User: How can an antibody grip a helical surface that mixes lysines and arginines with acidic side chains, exposed backbone and a few leucines? My target is a carboxymuconolactone decarboxylase family protein from Pseudomonadota.

Target: MKEELAEGARVYAELRGKARATQMQELAHGIGAEAVIAGLSLEFIFGKVWSRDGLDRKHRSLVTIAVLVALRQTSELQNHFRIGLTNGLTQAEIEEAIVQTAPYAGFPAAWTAAQAFVNLTQDRSNTSDKDAGD

Starting Fv: VH: QVQLVQSGAEVKKPGASVKVSCKASGYTFTYGYMHWVRQAPGQGLEWVGWINLYDGDTFYAQKFRGRVTMTRDTSISTAYMELSRLRSDDTAVYYCARGIGFSFDEDNFYWGRGTLVTVSS VL: QAVLTQPPSVSGAPGQRVTISCTGSSSYVLEEDDAHWYQQLPGTAPKLLIYGDDDRASGVPDRFSGSKSGTSASLAITGLQAEDEADYYCQSYDIIGQALVFGGGTQLTVL

Predicted structure:
């Protein structure tokens, strides 16, 4: 087993949980482009970038969210909203980060990100969200 | 190996405050969360809140907001939970539990052995 | 606030199989996050049994197993032994509410 793959999986588990890290590792052992991308993602993104000490994970999430807003990568943005909350960003902080991107990424990108965050935080079966201020 | 050593049992009167400590050893304190969980006699586990050990940000369960304060001292690898205006129904064992992010596997999530706080007149 | 619901008690004879259910009040508790299971003996801290829905902690026999489907998780114990008599808690994380969520606990009795 490659040391870089194992390190990447460990870091990914800290961000998204053991079950998803195991699934990514299993995917990386397959064949085809998806398997290659999964393996490279574990080794490089998580094993070499997210593992660095120079910036804490809460702030790394802010940078990542801002870039994904600007690039209009809504599916991956949803993933990083979850990672950001896991890394200790509050819902209010994520909302302010989205607002902060509007002057620089453009209002349509910020609108799309804001809607994606509302969709994430709104429980489709729950009628009592936002009952406490954060 | 990672260990969480909690302060000793406390007996308090109603209206007082208690401050429980949780000292981490065996690995780096710098990143992660300290959760506090309590268990009243014969009852289940109840989450009190967390403190982000890196920046000191806190988040408390609604039931405890206004009465609980969580702090940490990174120089001695110690987290604290203070509960004020104690009532008899605050009698419980208070556990600290350390996590890195919210990964709950055995390598990333550890429990202290608990601190009994008894509130009686 | 998210809730995890467990039966208050289950029982079984030695050698039998028992299961303990854990049902989430919303999709954000179990459907979006892993389920974890703890064993608690009287007077001790909870001990991790299962994490990541179905991964056994070190030293846990393979007669303990976990599974999850939708908003429901299950702990199964086969080959039941007297030493398995304990309280069992499911636990998850509510990502949106940023809170640990524990089930109410299940008391397992071995007859």
């Amino acid at each position: 087993m490659k040391e870089e793959l194992a390190e990447g999986a460990r870091v990914y588990a800290e961000l998204r949980g053991k079950a998803r890290a195991t699934q990514m590792q299993e995917l990386a052992h397959g064949i085809g482009a998806e398997a290659v991308i999964a393996g490279l993602s574990l080794e490089f993104i998580f094993g070499k970038v997210w593992s660095r000490d120079g910036l804490d994970r809460k702030h790394r999430s802010l940078v990542t969210i801002a870039v994904l807003v600007a690039l209009r990568q809504t599916s991956e943005l949803q993933n990083h909203f979850r990672i950001g909350l896991t890394n200790g960003l509050t819902q209010a902080e994520i909302e302010e980060a989205i607002v902060q991107t509007a002057p620089y990424a453009g209002f349509p990108a910020a609108w799309t990100a804001a809607q994606a965050f509302v969709n994430l935080t709104q429980d489709r079966s729950n009628t009592s969200d936002k009952d406490a201020g954060d | 190996q990672v260990q969480l050593v909690q302060s000793g049992a406390e007996v308090k009167k109603p209206g007082a405050s208690v401050k429980v400590s949780c000292k981490a050893s065996g690995y780096t304190f710098t990143y992660g969360y300290m959760h506090w969980v309590r268990q009243a006699p014969g009852q289940g586990l109840e989450w009190v809140g967390w403190i982000n050990l890196y920046d000191g940000d806190t988040f408390y369960a609604q039931k405890f907001r206004g009465r609980v304060t969580m702090t940490r001292d990174t120089s001695i690898s110690t987290a604290y939970m203070e509960l004020s205006r104690l009532r008899s129904d605050d009698t419980a064992v208070y556990y600290c539990a350390r996590g890195i992010g919210f990964s709950f596997d055995e390598d990333n999530f550890y429990w202290g052995r608990g601190t009994l706080v008894t509130v009686s007149s | 606030q998210a809730v995890l619901t467990q039966p208050p008690s289950v029982s079984g004879a030695p050698g039998q199989r028992v299961t303990i259910s854990c049902t989430g009040s919303s999709s954000y508790v179990l459907e979006e996050d892993d389920a974890h299971w703890y064993q608690q003996l009287p007077g001790t801290a909870p001990k991790l049994l299962i994490y990541g829905d179905d991964d056994r902690a070190s030293g846990v026999p393979d007669r303990f197993s976990g599974s999850k489907s939708g908003t429901s998780a299950s702990l199964a114990i086969t080959g039941l032994q007297a030493e398995d008599e304990a309280d069992y808690y499911c636990q998850s994380y509510d990502i949106i509410g940023q809170a640990l969520v524990f089930g109410g606990g299940t008391q397992l009795t071995v007859l």

Model: It has to match those charges while repaying the cost of pulling water off polar groups. All structures and binding outcomes here are computed, not measured. Antibody residues are marked heavy or light, and the rest are the target's. Numbering runs sequentially along each chain.

User: What does heavy D55E with light Y28L/G52Y do?

Model: This mutant is predicted to weaken binding, so the parent sequence stays. Originally, heavy D55 forms a salt bridge with K58, while light Y28 grazes D123 and light G52 grazes K18. The mutant has no reliable pose, so contacts cannot show which substitution hurts.

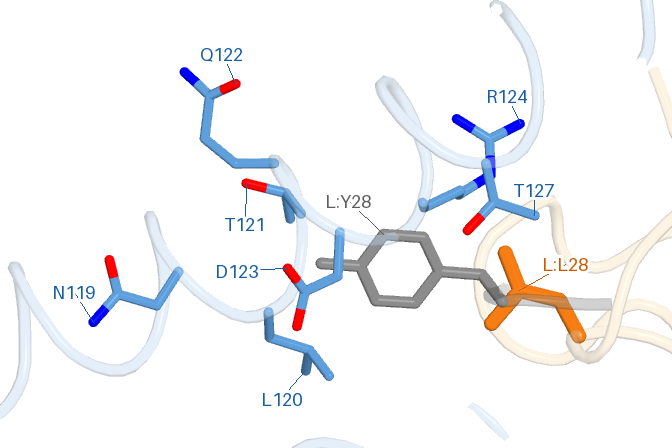
Light Y28L near D123 and R124, with the old side chain gray, the new one orange and target residues blue. These views use one predicted model apiece and draw its polar contacts as dashes; some don't hold up in repeat predictions, and the text doesn't count them.

User: And light Y28N alone?

Model: It is about level by the score and is not kept. Asparagine gives up the faint contact between CDR-L1 and D123, suggesting that the ring contributes little.

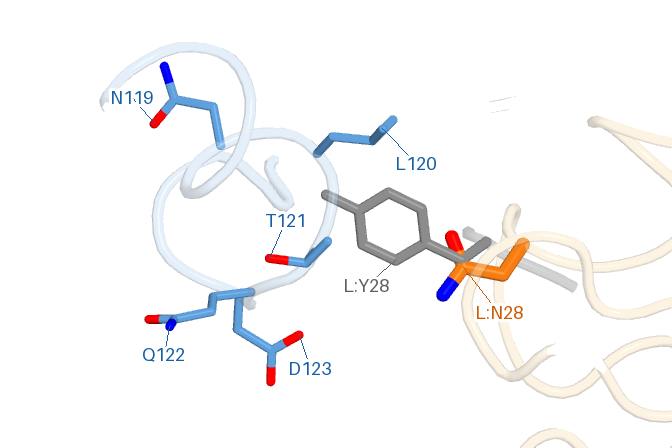
Light Y28N near L120 and D123.

User: What about heavy Y33F?

Model: It is predicted to boost binding and joins the parent sequence. The CDR-H1 tyrosine hydrogen-bonds to the backbone of N87 and G88, whereas phenylalanine rests against G88. Perhaps those bonds do not repay the cost of desolvating the hydroxyl.

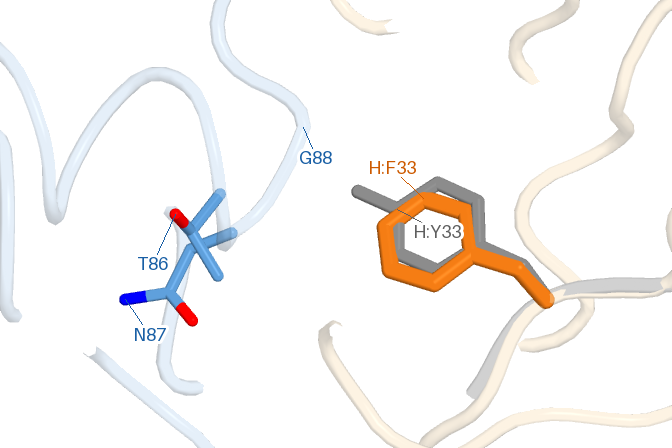
Heavy Y33F beside T86, N87 and G88.

User: How does heavy Y31D/G101L fare?

Model: Predicted binding is essentially unchanged, and neither substitution is kept. Heavy Y31's packing on R57 disappears, as does heavy G101's slight contact with E14 and T86. In CDR-H3, heavy F102 takes over packing against E14 from heavy I100 and S103, and heavy F104 reaches A9, so gains may offset losses.

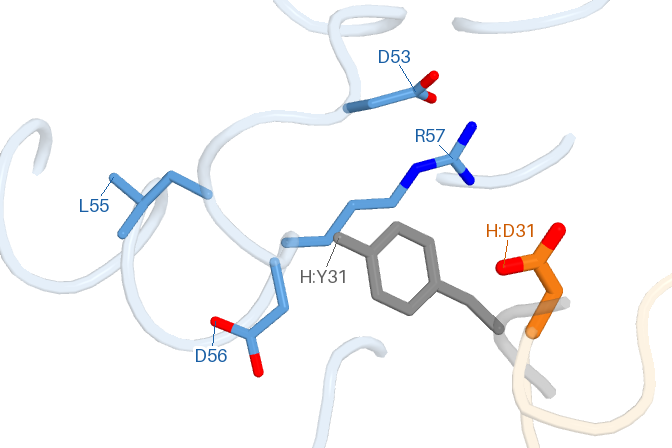
Heavy Y31D near D56 and R57.

User: Heavy Y54F with light A99P?

Model: That pair is inferior by the score and is dropped. Either ring at heavy 54 lies against D56, and neither residue at light 99 holds a target contact. However, neighboring light Q98 loses its hydrogen bonds to the L85 and L89 backbone, possibly because proline reshapes CDR-L3.

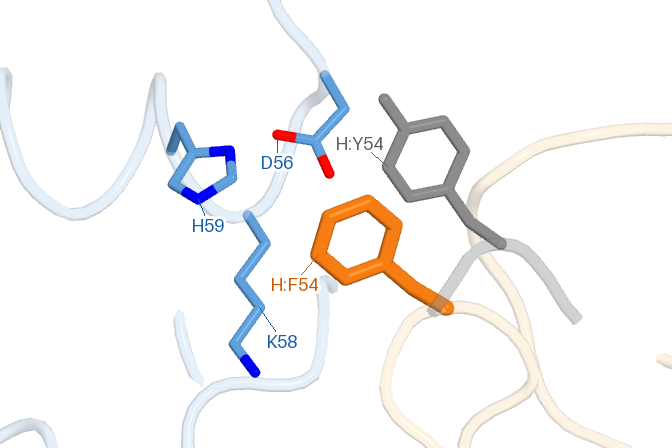
Heavy Y54F beside D56, K58 and H59.

User: What happens with heavy F33T?

Model: By the model, this mutant is less likely to bind, so phenylalanine stays. Threonine loses the G88 contact, and the pose shifts, bringing heavy W50 onto G88 and taking heavy I100 and S103 off E14. A small polar side chain probably cannot fill the ring's place.

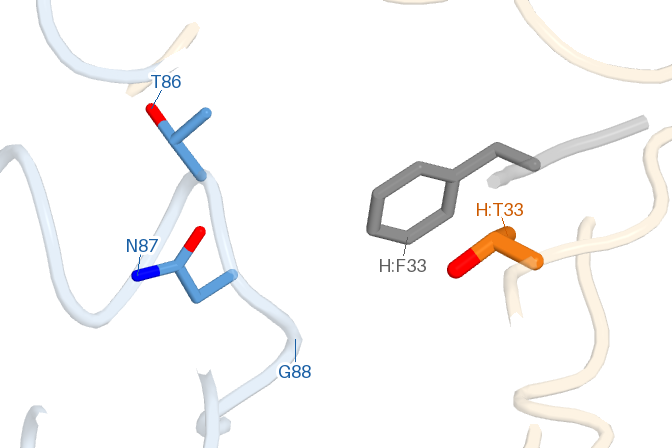
Heavy F33T beside N87 and G88.

User: And heavy F102A with light G52Q?

Model: Together they are predicted to strengthen binding, and both are carried forward. Alanine at heavy 102 still meets T86 but loses a backbone hydrogen bond with E14, while glutamine at light 52 leans on K18, which glycine only brushes. The pose shifts and other contacts are lost, so the gain has no clear structural explanation.

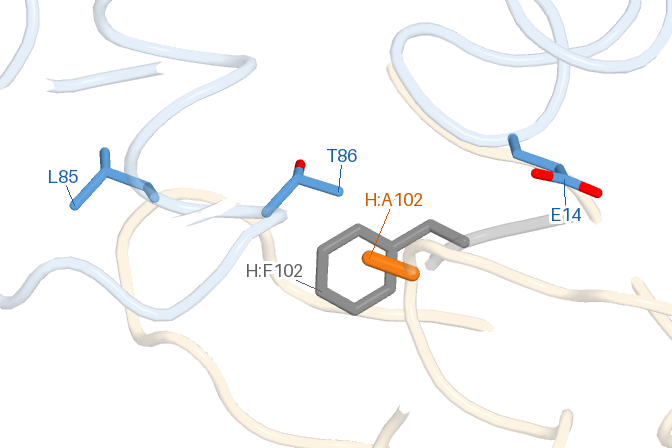
Heavy F102A near E14, L85 and T86.

User: What about heavy Y54T with light Q52G/D94E?

Model: This mutant is far superior by the score and becomes the parent sequence. Light D94 has no stable partner, but glutamate, one methylene longer, packs against R124 and forms a salt bridge with it. Heavy T54 and the restored light G52 largely withdraw from D56 and K18, respectively. In the shifted pose, heavy I100 returns to E14, and heavy A102 hydrogen-bonds to E14's backbone and meets R16. The new charge pair plausibly helps, though no substitution can take sole credit.

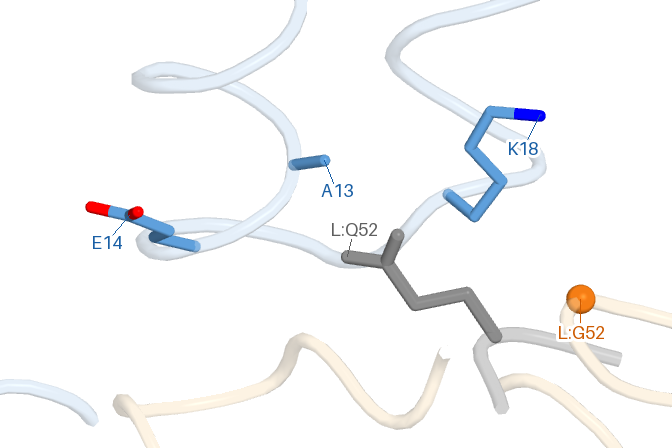
Light Q52G near A13, E14 and K18.

User: What does light Y28N do in this background?

Model: Again the score hardly moves, and tyrosine stays. Its ring now lies against D123 and R124, contacts that asparagine lacks, so even this packing appears dispensable.

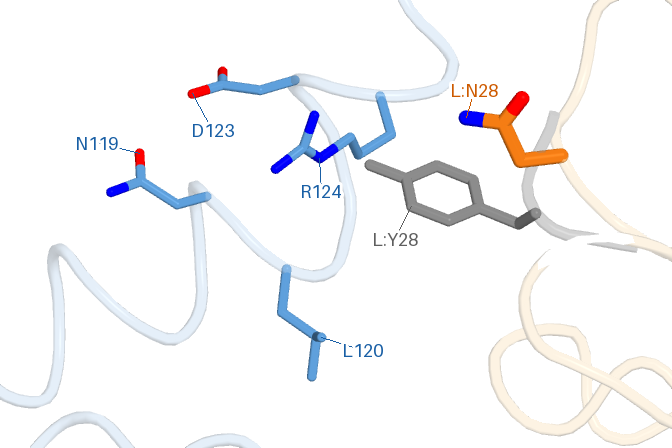
Light Y28N near D123 and R124.

User: Light E31D/I95D?

Model: The pair is predicted to diminish binding and is set aside. Either acid at light 31 only skims R20. Light I95 packs against R16 and R82, whereas aspartate leaves them and just reaches K130. Light E94 also loses R124. A hydrocarbon side chain may suit the arginines' aliphatic stems better than a short acid does.

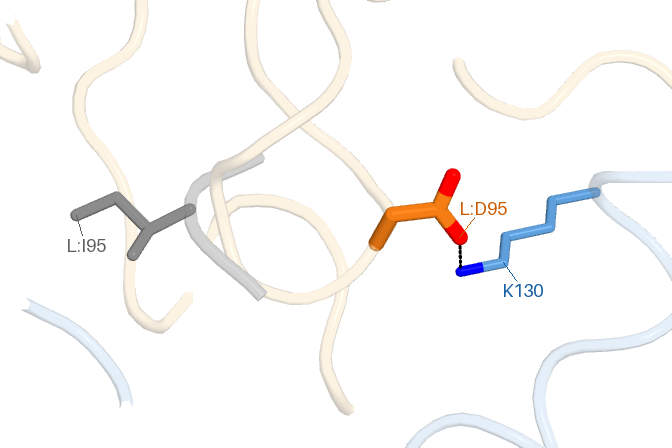
Light I95D near K130, with the old binder laid onto the new pose.

User: How about heavy I100H with light D34Y/D55Y?

Model: It is far less likely to bind, by the model, and is discarded. In the parent sequence, heavy I100 rests on E14, light D34 hydrogen-bonds to the K18 and A19 backbone, and light D55 pairs with K18's charge. Replacing two compact acids with bulky rings could dismantle that arrangement, but without a dependable pose the cause is uncertain.

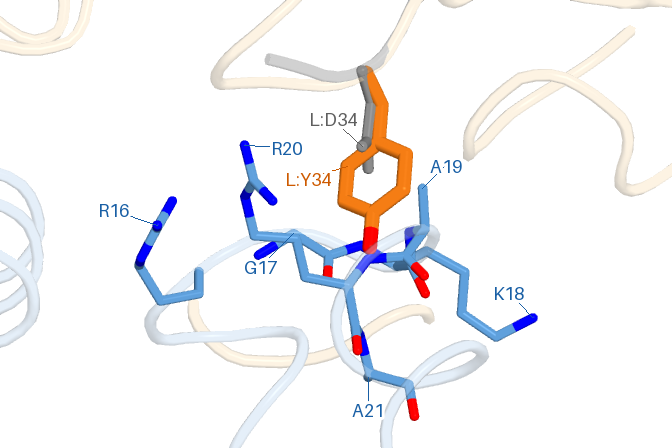
Light D34Y near G17, K18 and A19, with the mutant laid onto the parent's pose.

User: And light S27E?

Model: Predicted binding stays about the same, so serine remains. It has no lasting target contact, and glutamate merely brushes T127, probably too peripheral a touch to matter.

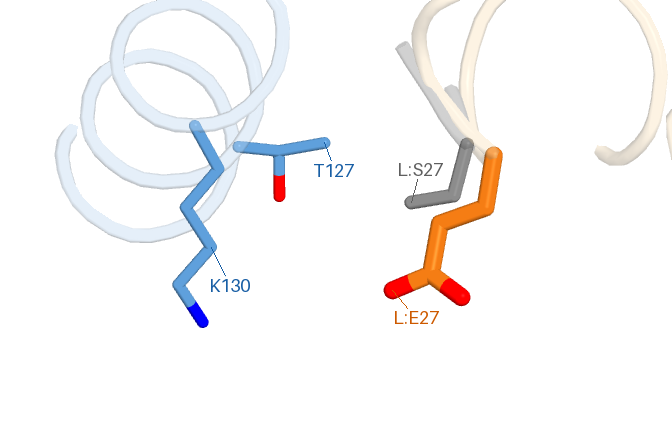
Light S27E near T127 and K130.

User: What does light G52N do?

Model: It is predicted to weaken binding sharply, so glycine stays. Asparagine presses on K18, which glycine scarcely touches, while light Y51 loses its packing on K18 and light E94 its packing on R124. The added side chain may displace better contacts. Still, glutamine here is part of an earlier improved pair, so the penalty may depend on the side chain or its surroundings.

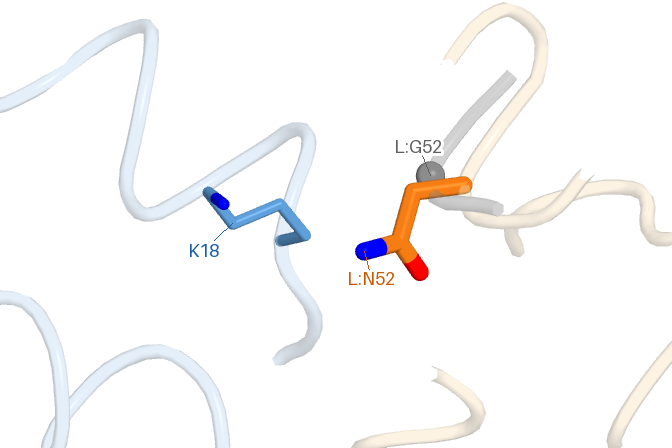
Light G52N beside K18.

User: Heavy D57Y with light S27R?

Model: By the score this mutant is inferior, and it is not adopted. Heavy D57 trades its K58 salt bridge for tyrosine packing on T90, while light 27, previously unengaged, gains a salt bridge to D123. Losing the K58 pairing may outweigh both that gain and any relief from repulsion by E93.

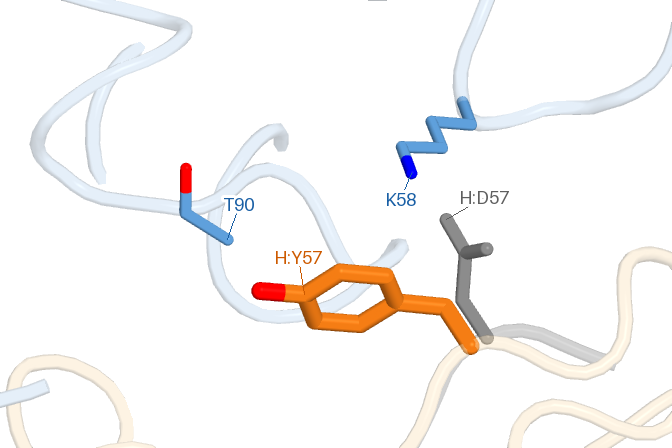
Heavy D57Y beside K58 and T90.

User: Which design comes out best, and what does this target want?

Model: The best carries heavy Y33F/Y54T/F102A and light D94E, and it is predicted to bind far more strongly than the start, with a confidently modelled interface.

Final Fv: VH: QVQLVQSGAEVKKPGASVKVSCKASGYTFTYGFMHWVRQAPGQGLEWVGWINLTDGDTFYAQKFRGRVTMTRDTSISTAYMELSRLRSDDTAVYYCARGIGASFDEDNFYWGRGTLVTVSS VL: QAVLTQPPSVSGAPGQRVTISCTGSSSYVLEEDDAHWYQQLPGTAPKLLIYGDDDRASGVPDRFSGSKSGTSASLAITGLQAEDEADYYCQSYEIIGQALVFGGGTQLTVL

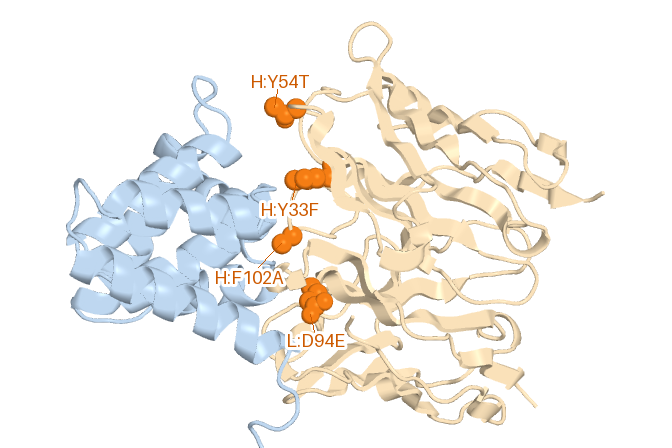
The final complex, with the target pale blue, the binder pale orange and side chains that differ from the start as orange spheres.

The predictions favor acids facing the target's basic residues: heavy D55 and D57 at K58, light D55 at K18, light E32 at R20 and R82, and the longer light E94 at R124. Light D34 and Q98 supply hydrogen bonds to exposed backbone. Nonpolar packing completes the site, with heavy F33 on N87 and G88, heavy I100 on E14, light I95 on R16 and R82, and light I96 on L120.

Single substitutions argue against threonine at heavy 33 and asparagine at light 52. Combined ones suggest, less firmly, avoiding aromatics in place of the paired acids, aspartate at light 95 and proline at light 99.